Engineer: The target is the winged helix-turn-helix transcription repressor HrcA DNA-binding domain-containing protein from Planctomycetota.

Target sequence: MPWVLEFTEADLDRPPSEPEKMAETVRAMFDGETPVRTKDVAAKLERNYGTVKTHLHRAARMGLLECVPRKGWLPVSSK

Starting minibinder sequence: MIEELMKQVFDHGEKLAPVLNKIKNMPLSKEQRKHRYEALNLLFSAIAFLEGAEEDEPETEEEEQQVISYLKDMRDKIIKYYKILKKLLN

Analyst: All structures and outcomes here are computed predictions, and none has been confirmed by experiment.

Engineer: What does Glu57Val do, in the binder's loop between helices 2 and 3?

Analyst: Predicted binding is essentially unchanged, so the starting design stays. The glutamate only grazes the target's Tyr49 and Lys53, and valine is similarly peripheral, brushing target Tyr49 and Arg70.

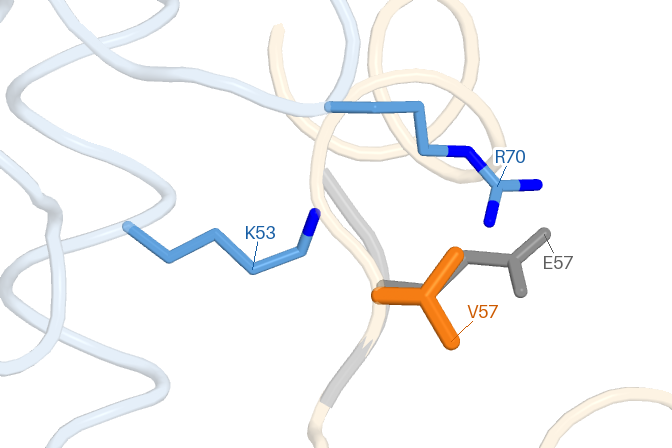
Glu57Val, with the old side chain in gray, the new one in orange, and target Lys53 and Arg70 in blue. Here and below, any dashes link polar atoms that lie close in one sampled model; the discussion ignores those that don't recur across predictions.

Engineer: And Asn41Arg, on the binder's helix 2?

Analyst: Predicted binding is greatly reduced, and the mutation is dropped. Asparagine hydrogen-bonds to target Arg58 through both backbone and side chain. The mutant cannot be placed reliably, so I can only infer that a long, positive side chain fits poorly beside that arginine.

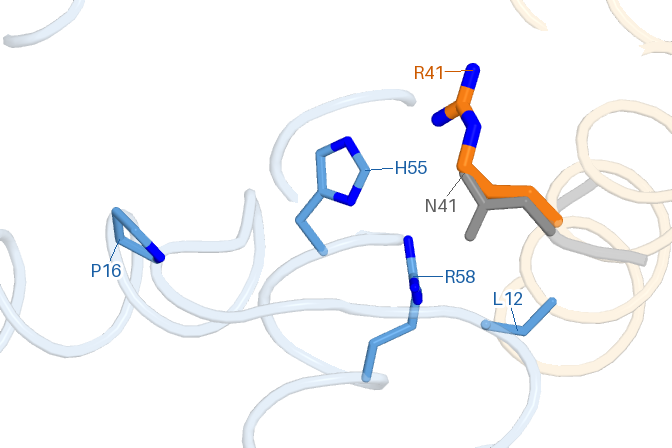
Asn41Arg with target Leu12, Pro16, His55 and Arg58.

Engineer: What about reversing a charge in the binder's loop with Glu55Lys?

Analyst: That improves predicted binding, making this the best design so far. Lysine keeps the contact with target Pro69 and the backbone hydrogen bond to target Arg70, and also reaches target Cys67. Elsewhere, binder Ile47 meets target Arg61, while binder Gln66 loses a hydrogen bond to target Asn48. The added packing may explain the gain.

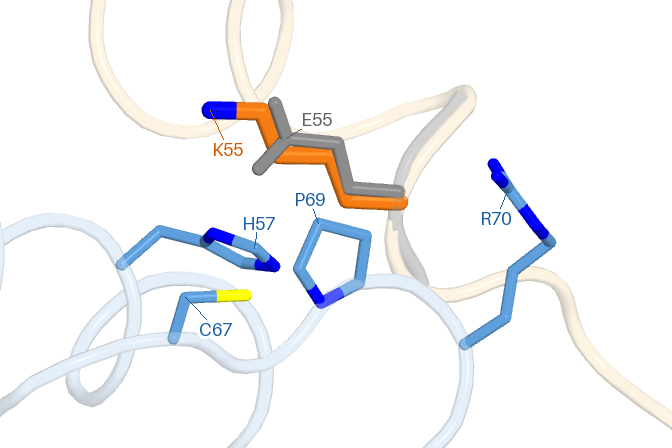
Glu55Lys with target His57, Cys67, Pro69 and Arg70.

Engineer: With Glu55Lys carried forward, how does Ile47Ala on helix 2 fare?

Analyst: It leaves predicted binding about the same and is not kept. Isoleucine lies against the target's Trp3 and Arg61, whereas alanine touches its Met1 and Pro2. Binder Phe44 also picks up target Met1, so the new contacts may offset the lost ones.

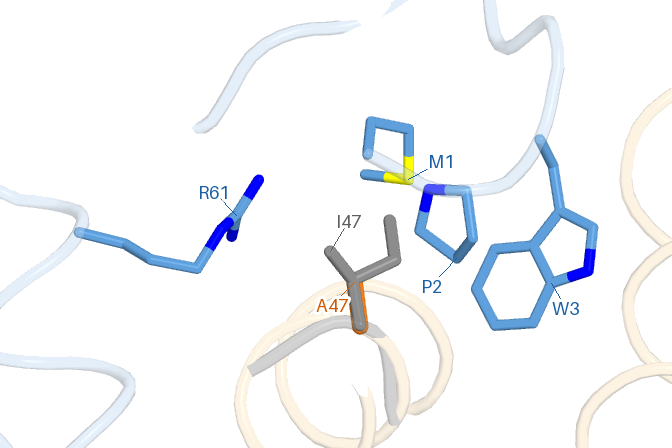
Ile47Ala with target Met1, Pro2, Trp3 and Arg61.

Engineer: What happens with Phe10Tyr on the binder's helix 1?

Analyst: Predicted binding holds steady, and phenylalanine stays. Both residues contact target Trp3 and hydrogen-bond to it through their backbone. Tyrosine adds target Pro2, while binder Glu59 loses its salt bridge to target Arg37.

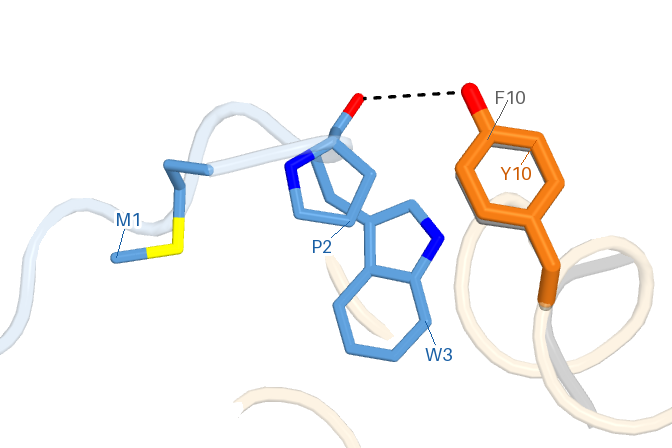
Phe10Tyr with target Met1, Pro2 and Trp3.

Engineer: And the opposite swap, Tyr70Phe, on helix 3?

Analyst: Predicted binding is effectively unchanged, so tyrosine remains. Either ring covers the target's Gly50, Thr51 and Thr54. Removing the hydroxyl removes a hydrogen bond to target Thr54, which apparently contributes little.

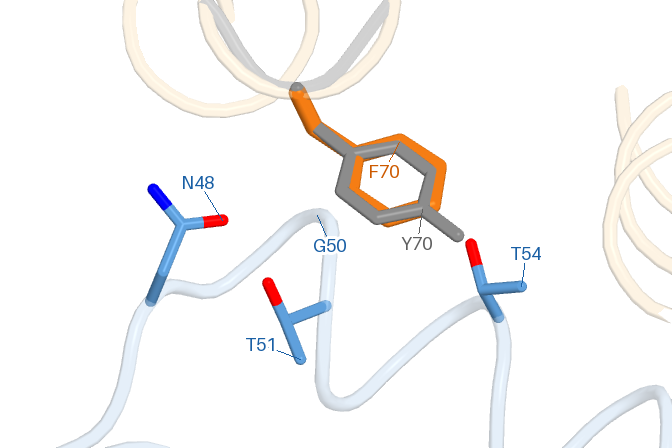
Tyr70Phe with target Asn48, Gly50, Thr51 and Thr54.

Engineer: How about Asp56Tyr in the binder's loop?

Analyst: It sharply reduces predicted binding and is discarded. Aspartate hydrogen-bonds to the target's Thr38 and Tyr49, and through its backbone to target Lys53. The mutant's modelled placement is too uncertain to interpret, but a bulky ring probably cannot reproduce the bonds of a compact carboxylate.

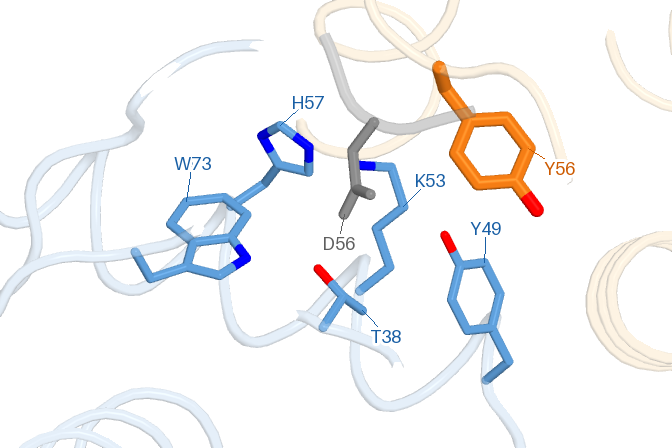
Asp56Tyr with target Thr38, Tyr49, Lys53, His57 and Trp73.

Engineer: What does Val9Trp on helix 1 do?

Analyst: There is no real change in predicted binding, and valine stays. It only skims target Trp3, while tryptophan rests against it. Other contacts trade places: binder Glu51 takes over packing against target Arg61 from binder Ile47, for example. The larger ring seems to bring no net benefit.

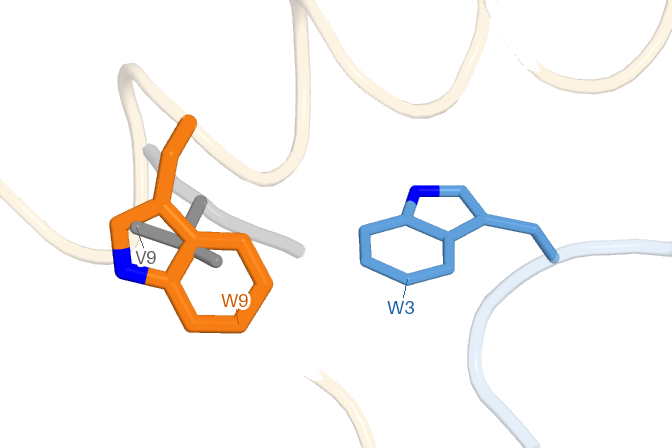
Val9Trp with target Trp3.

Engineer: And Glu54Gly in the binder's loop?

Analyst: Predicted binding is improved, and this becomes the best design so far. Glutamate hardly reaches target Arg70, but glycine hydrogen-bonds to it through the backbone, perhaps because it lets the loop bend more freely. Binder Arg36 also gains target Phe7 and a salt bridge to target Asp13, and binder Glu51 settles against target Arg61, although binder Asn41 and Ser45 give up hydrogen bonds to target Arg58. The benefit may therefore extend beyond the loop.

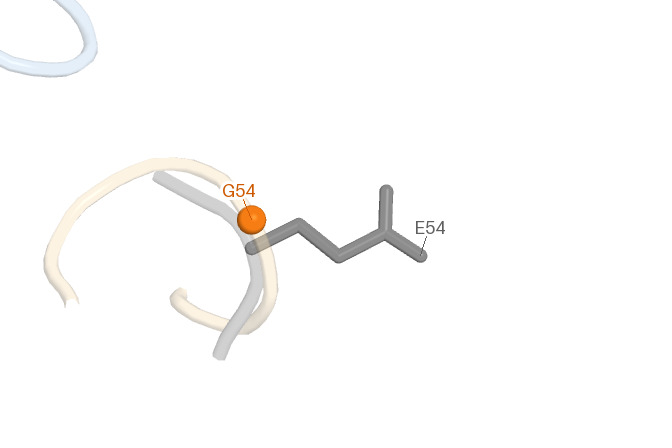
Glu54Gly, with no target residue close enough to be drawn.

Engineer: With both loop mutations in place, what about Ala48Tyr on helix 2?

Analyst: This mutant has reduced predicted binding, so alanine stays. Alanine nestles against the target's His57 and Arg58. Tyrosine contacts target Arg58 and Arg61 and hydrogen-bonds to target Glu9, but the binder's Leu43, Phe44 and Glu51 lose packing against target Leu5, Arg58 and Arg61, respectively. The ring probably disturbs how the helix sits.

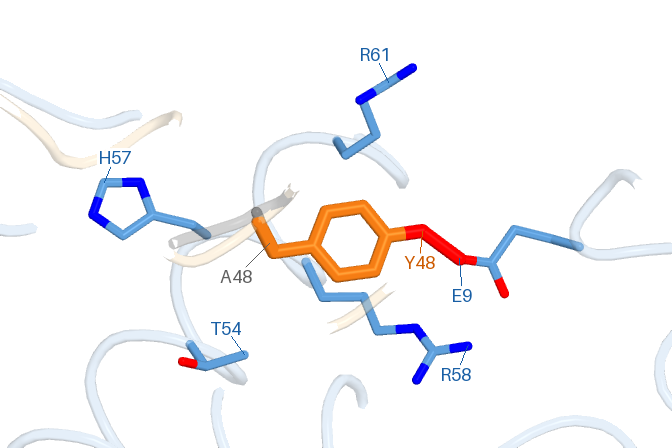
Ala48Tyr with target Glu9, Thr54, His57, Arg58 and Arg61.

Engineer: How does Glu63Val on helix 3 compare?

Analyst: Predicted binding is about level, and the mutation is not adopted. Valine keeps the contact with target Tyr49 but cannot form glutamate's salt bridge to target Lys39. That bridge may be dispensable, or offset by new contacts from binder Ala46 and Leu50 to target Trp3.

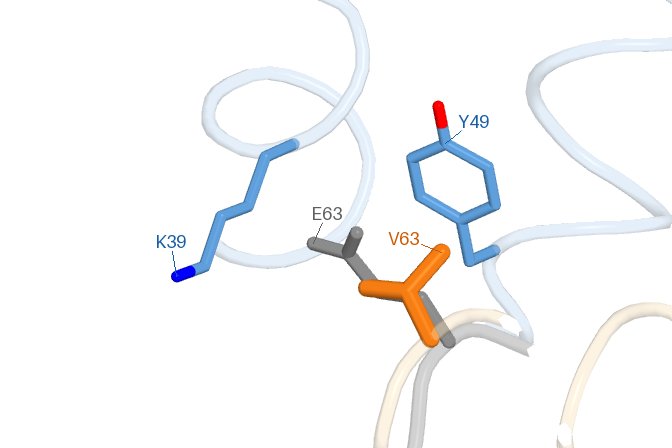
Glu63Val with target Lys39 and Tyr49.

Engineer: And Arg36Leu on helix 2?

Analyst: Predicted binding is reduced, so arginine is retained. It leans on target Phe7 and forms a salt bridge with target Asp13. The shorter, uncharged leucine loses the bridge and scarcely reaches the ring, which plausibly accounts for the decline.

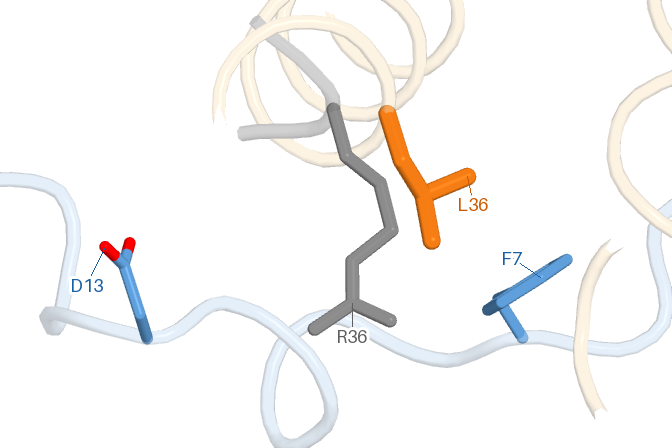
Arg36Leu with target Phe7 and Asp13.

Engineer: What comes of Ser45Asn on the same helix?

Analyst: The mutation improves predicted binding and joins the best design so far. Serine at this stage is only at the fringe of the target's Thr54 and Arg58. Asparagine sits against the threonine and hydrogen-bonds to the arginine, so its longer reach appears to close a small polar gap.

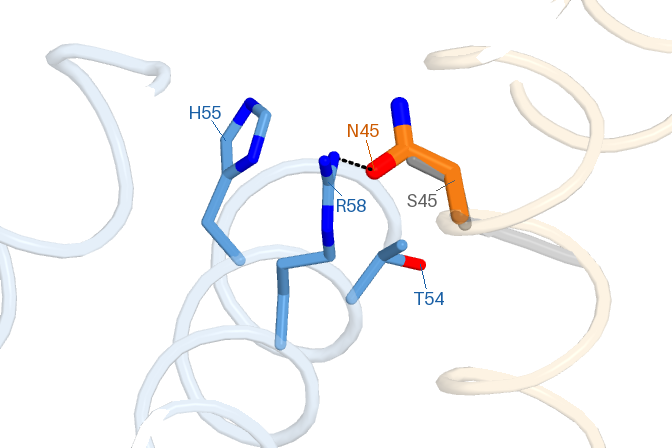
Ser45Asn with target Thr54, His55 and Arg58.

Engineer: On that background, what does Glu14Arg on the binder's helix 1 do?

Analyst: Predicted binding is practically unchanged, and glutamate stays. It lies against target Trp3, while arginine merely brushes target Pro2 and Trp3. Binder Phe10 loses its backbone hydrogen bond to that tryptophan and binder Ile47 gains target Arg61, with little apparent net effect.

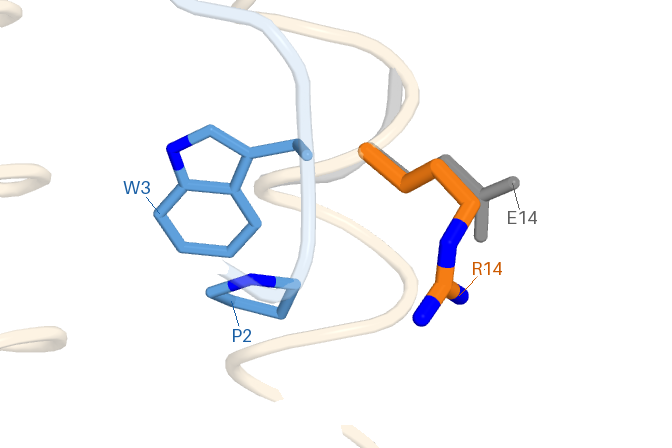
Glu14Arg with target Pro2 and Trp3.

Engineer: What about Ile47Leu on helix 2?

Analyst: It makes little difference to predicted binding and is not carried forward. Isoleucine now touches the target's Met1 and Trp3. Leucine keeps only the tryptophan, suggesting that the exact hydrophobic shape is not critical.

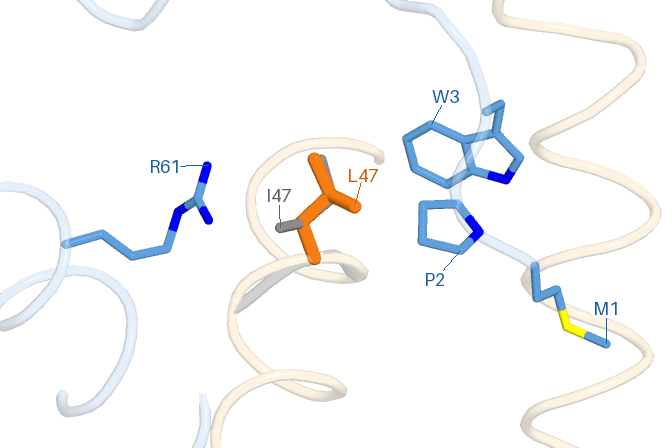
Ile47Leu with target Met1, Pro2, Trp3 and Arg61.

Engineer: How does Tyr70Phe behave in the current binder?

Analyst: Once again predicted binding is about unchanged, and tyrosine stays. Here it has no hydrogen bond to lose, and both rings cover the target's Gly50, Thr51 and Thr54.

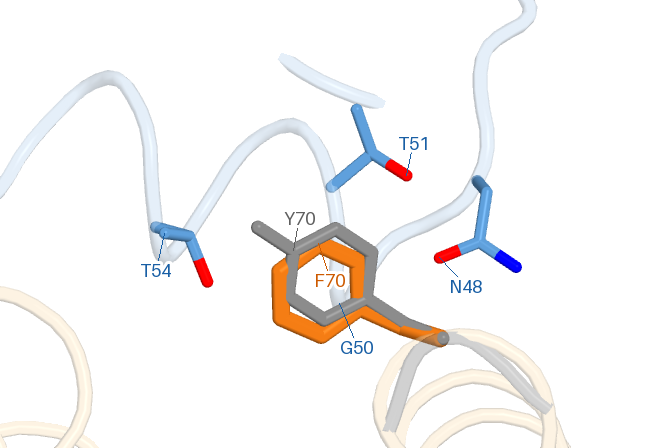
Tyr70Phe with target Asn48, Gly50, Thr51 and Thr54.

Engineer: And Leu40Ala on helix 2?

Analyst: That reduces predicted binding, so leucine remains. It spans a hydrophobic patch formed by the target's Leu5, Phe7 and Leu12, of which alanine reaches only Phe7. Neighbouring contacts shift too, with binder Leu20 moving from target Leu5 to Phe7. A methyl group probably leaves the patch underfilled.

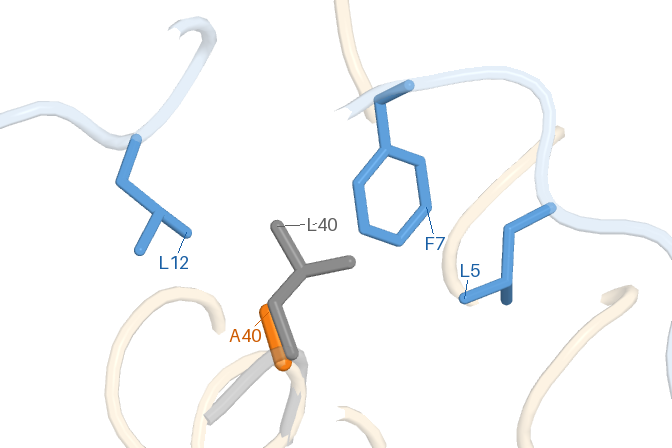
Leu40Ala with target Leu5, Phe7 and Leu12.

Engineer: What does Ile47Arg on that helix do?

Analyst: Predicted binding is greatly reduced, and isoleucine stays. In place of isoleucine's contacts with target Met1 and Trp3, arginine meets target Pro2, Trp3 and Arg61, bringing positive charges close together. Binder Glu51 also loses its packing against target Arg61. Since alanine and leucine are both tolerated here, charge repulsion is the likely cause.

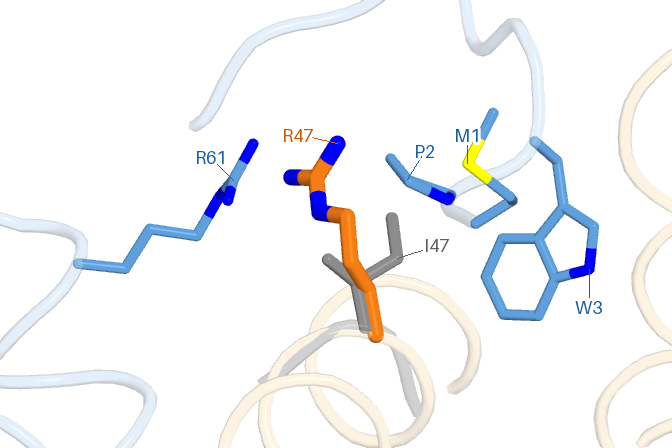
Ile47Arg with target Met1, Pro2, Trp3 and Arg61.

Engineer: And Asn21Gln on helix 1?

Analyst: The result is reduced predicted binding, so the mutation is set aside. Asparagine hydrogen-bonds to the backbone of target Val4 and Glu6 and rests against target Leu5 and Glu6. Glutamine contacts target Phe7 instead, and binder Lys24 loses its own hydrogen bond to the backbone of target Glu6. The extra methylene seems to push the amide out of register.

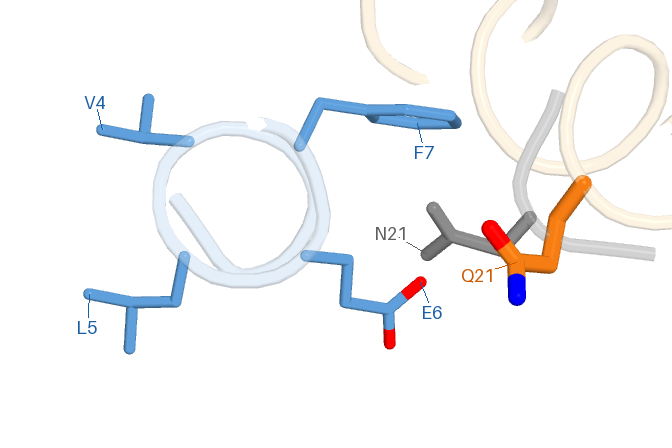
Asn21Gln with target Val4, Leu5, Glu6 and Phe7.

Engineer: Which design is best overall?

Analyst: The one carrying Glu55Lys, Glu54Gly and Ser45Asn. Its predicted binding is greatly improved over the start, and its interface is modelled with confidence.

Final sequence: MIEELMKQVFDHGEKLAPVLNKIKNMPLSKEQRKHRYEALNLLFNAIAFLEGAGKDEPETEEEEQQVISYLKDMRDKIIKYYKILKKLLN

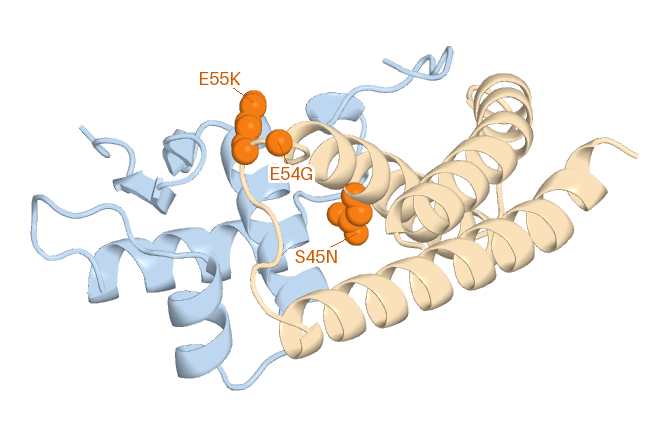
The final complex, with the target in pale blue, the binder in pale orange, and the side chains that differ from the start as orange spheres.

Engineer: So what does this target want from a binder?

Analyst: Along the target's N-terminal stretch, the predictions favor a substantial hydrophobic side chain at binder position 40, beside binder Phe44, covering target Leu5, Phe7 and Leu12. Around it they favor the short amide of binder Asn21 against the target backbone, and the long, positive binder Arg36 near target Phe7 and Asp13.

Facing the target helix that carries Arg58, they favor asparagines at binder positions 41 and 45 and a small residue at 48. In the binder's loop, they favor Gly54 and Lys55 bonding through their backbones to target Arg70, and a compact, hydrogen-bonding aspartate at 56.

Binder positions 9, 10, 14, 57, 63 and 70 tolerate the replacements tried, and 47 accepts alanine or leucine. The predictions disfavor arginine at 41 or 47, near the target's own arginines, as well as bulky rings at 48 or 56, leucine at 36, a smaller side chain at 40 and a longer amide at 21.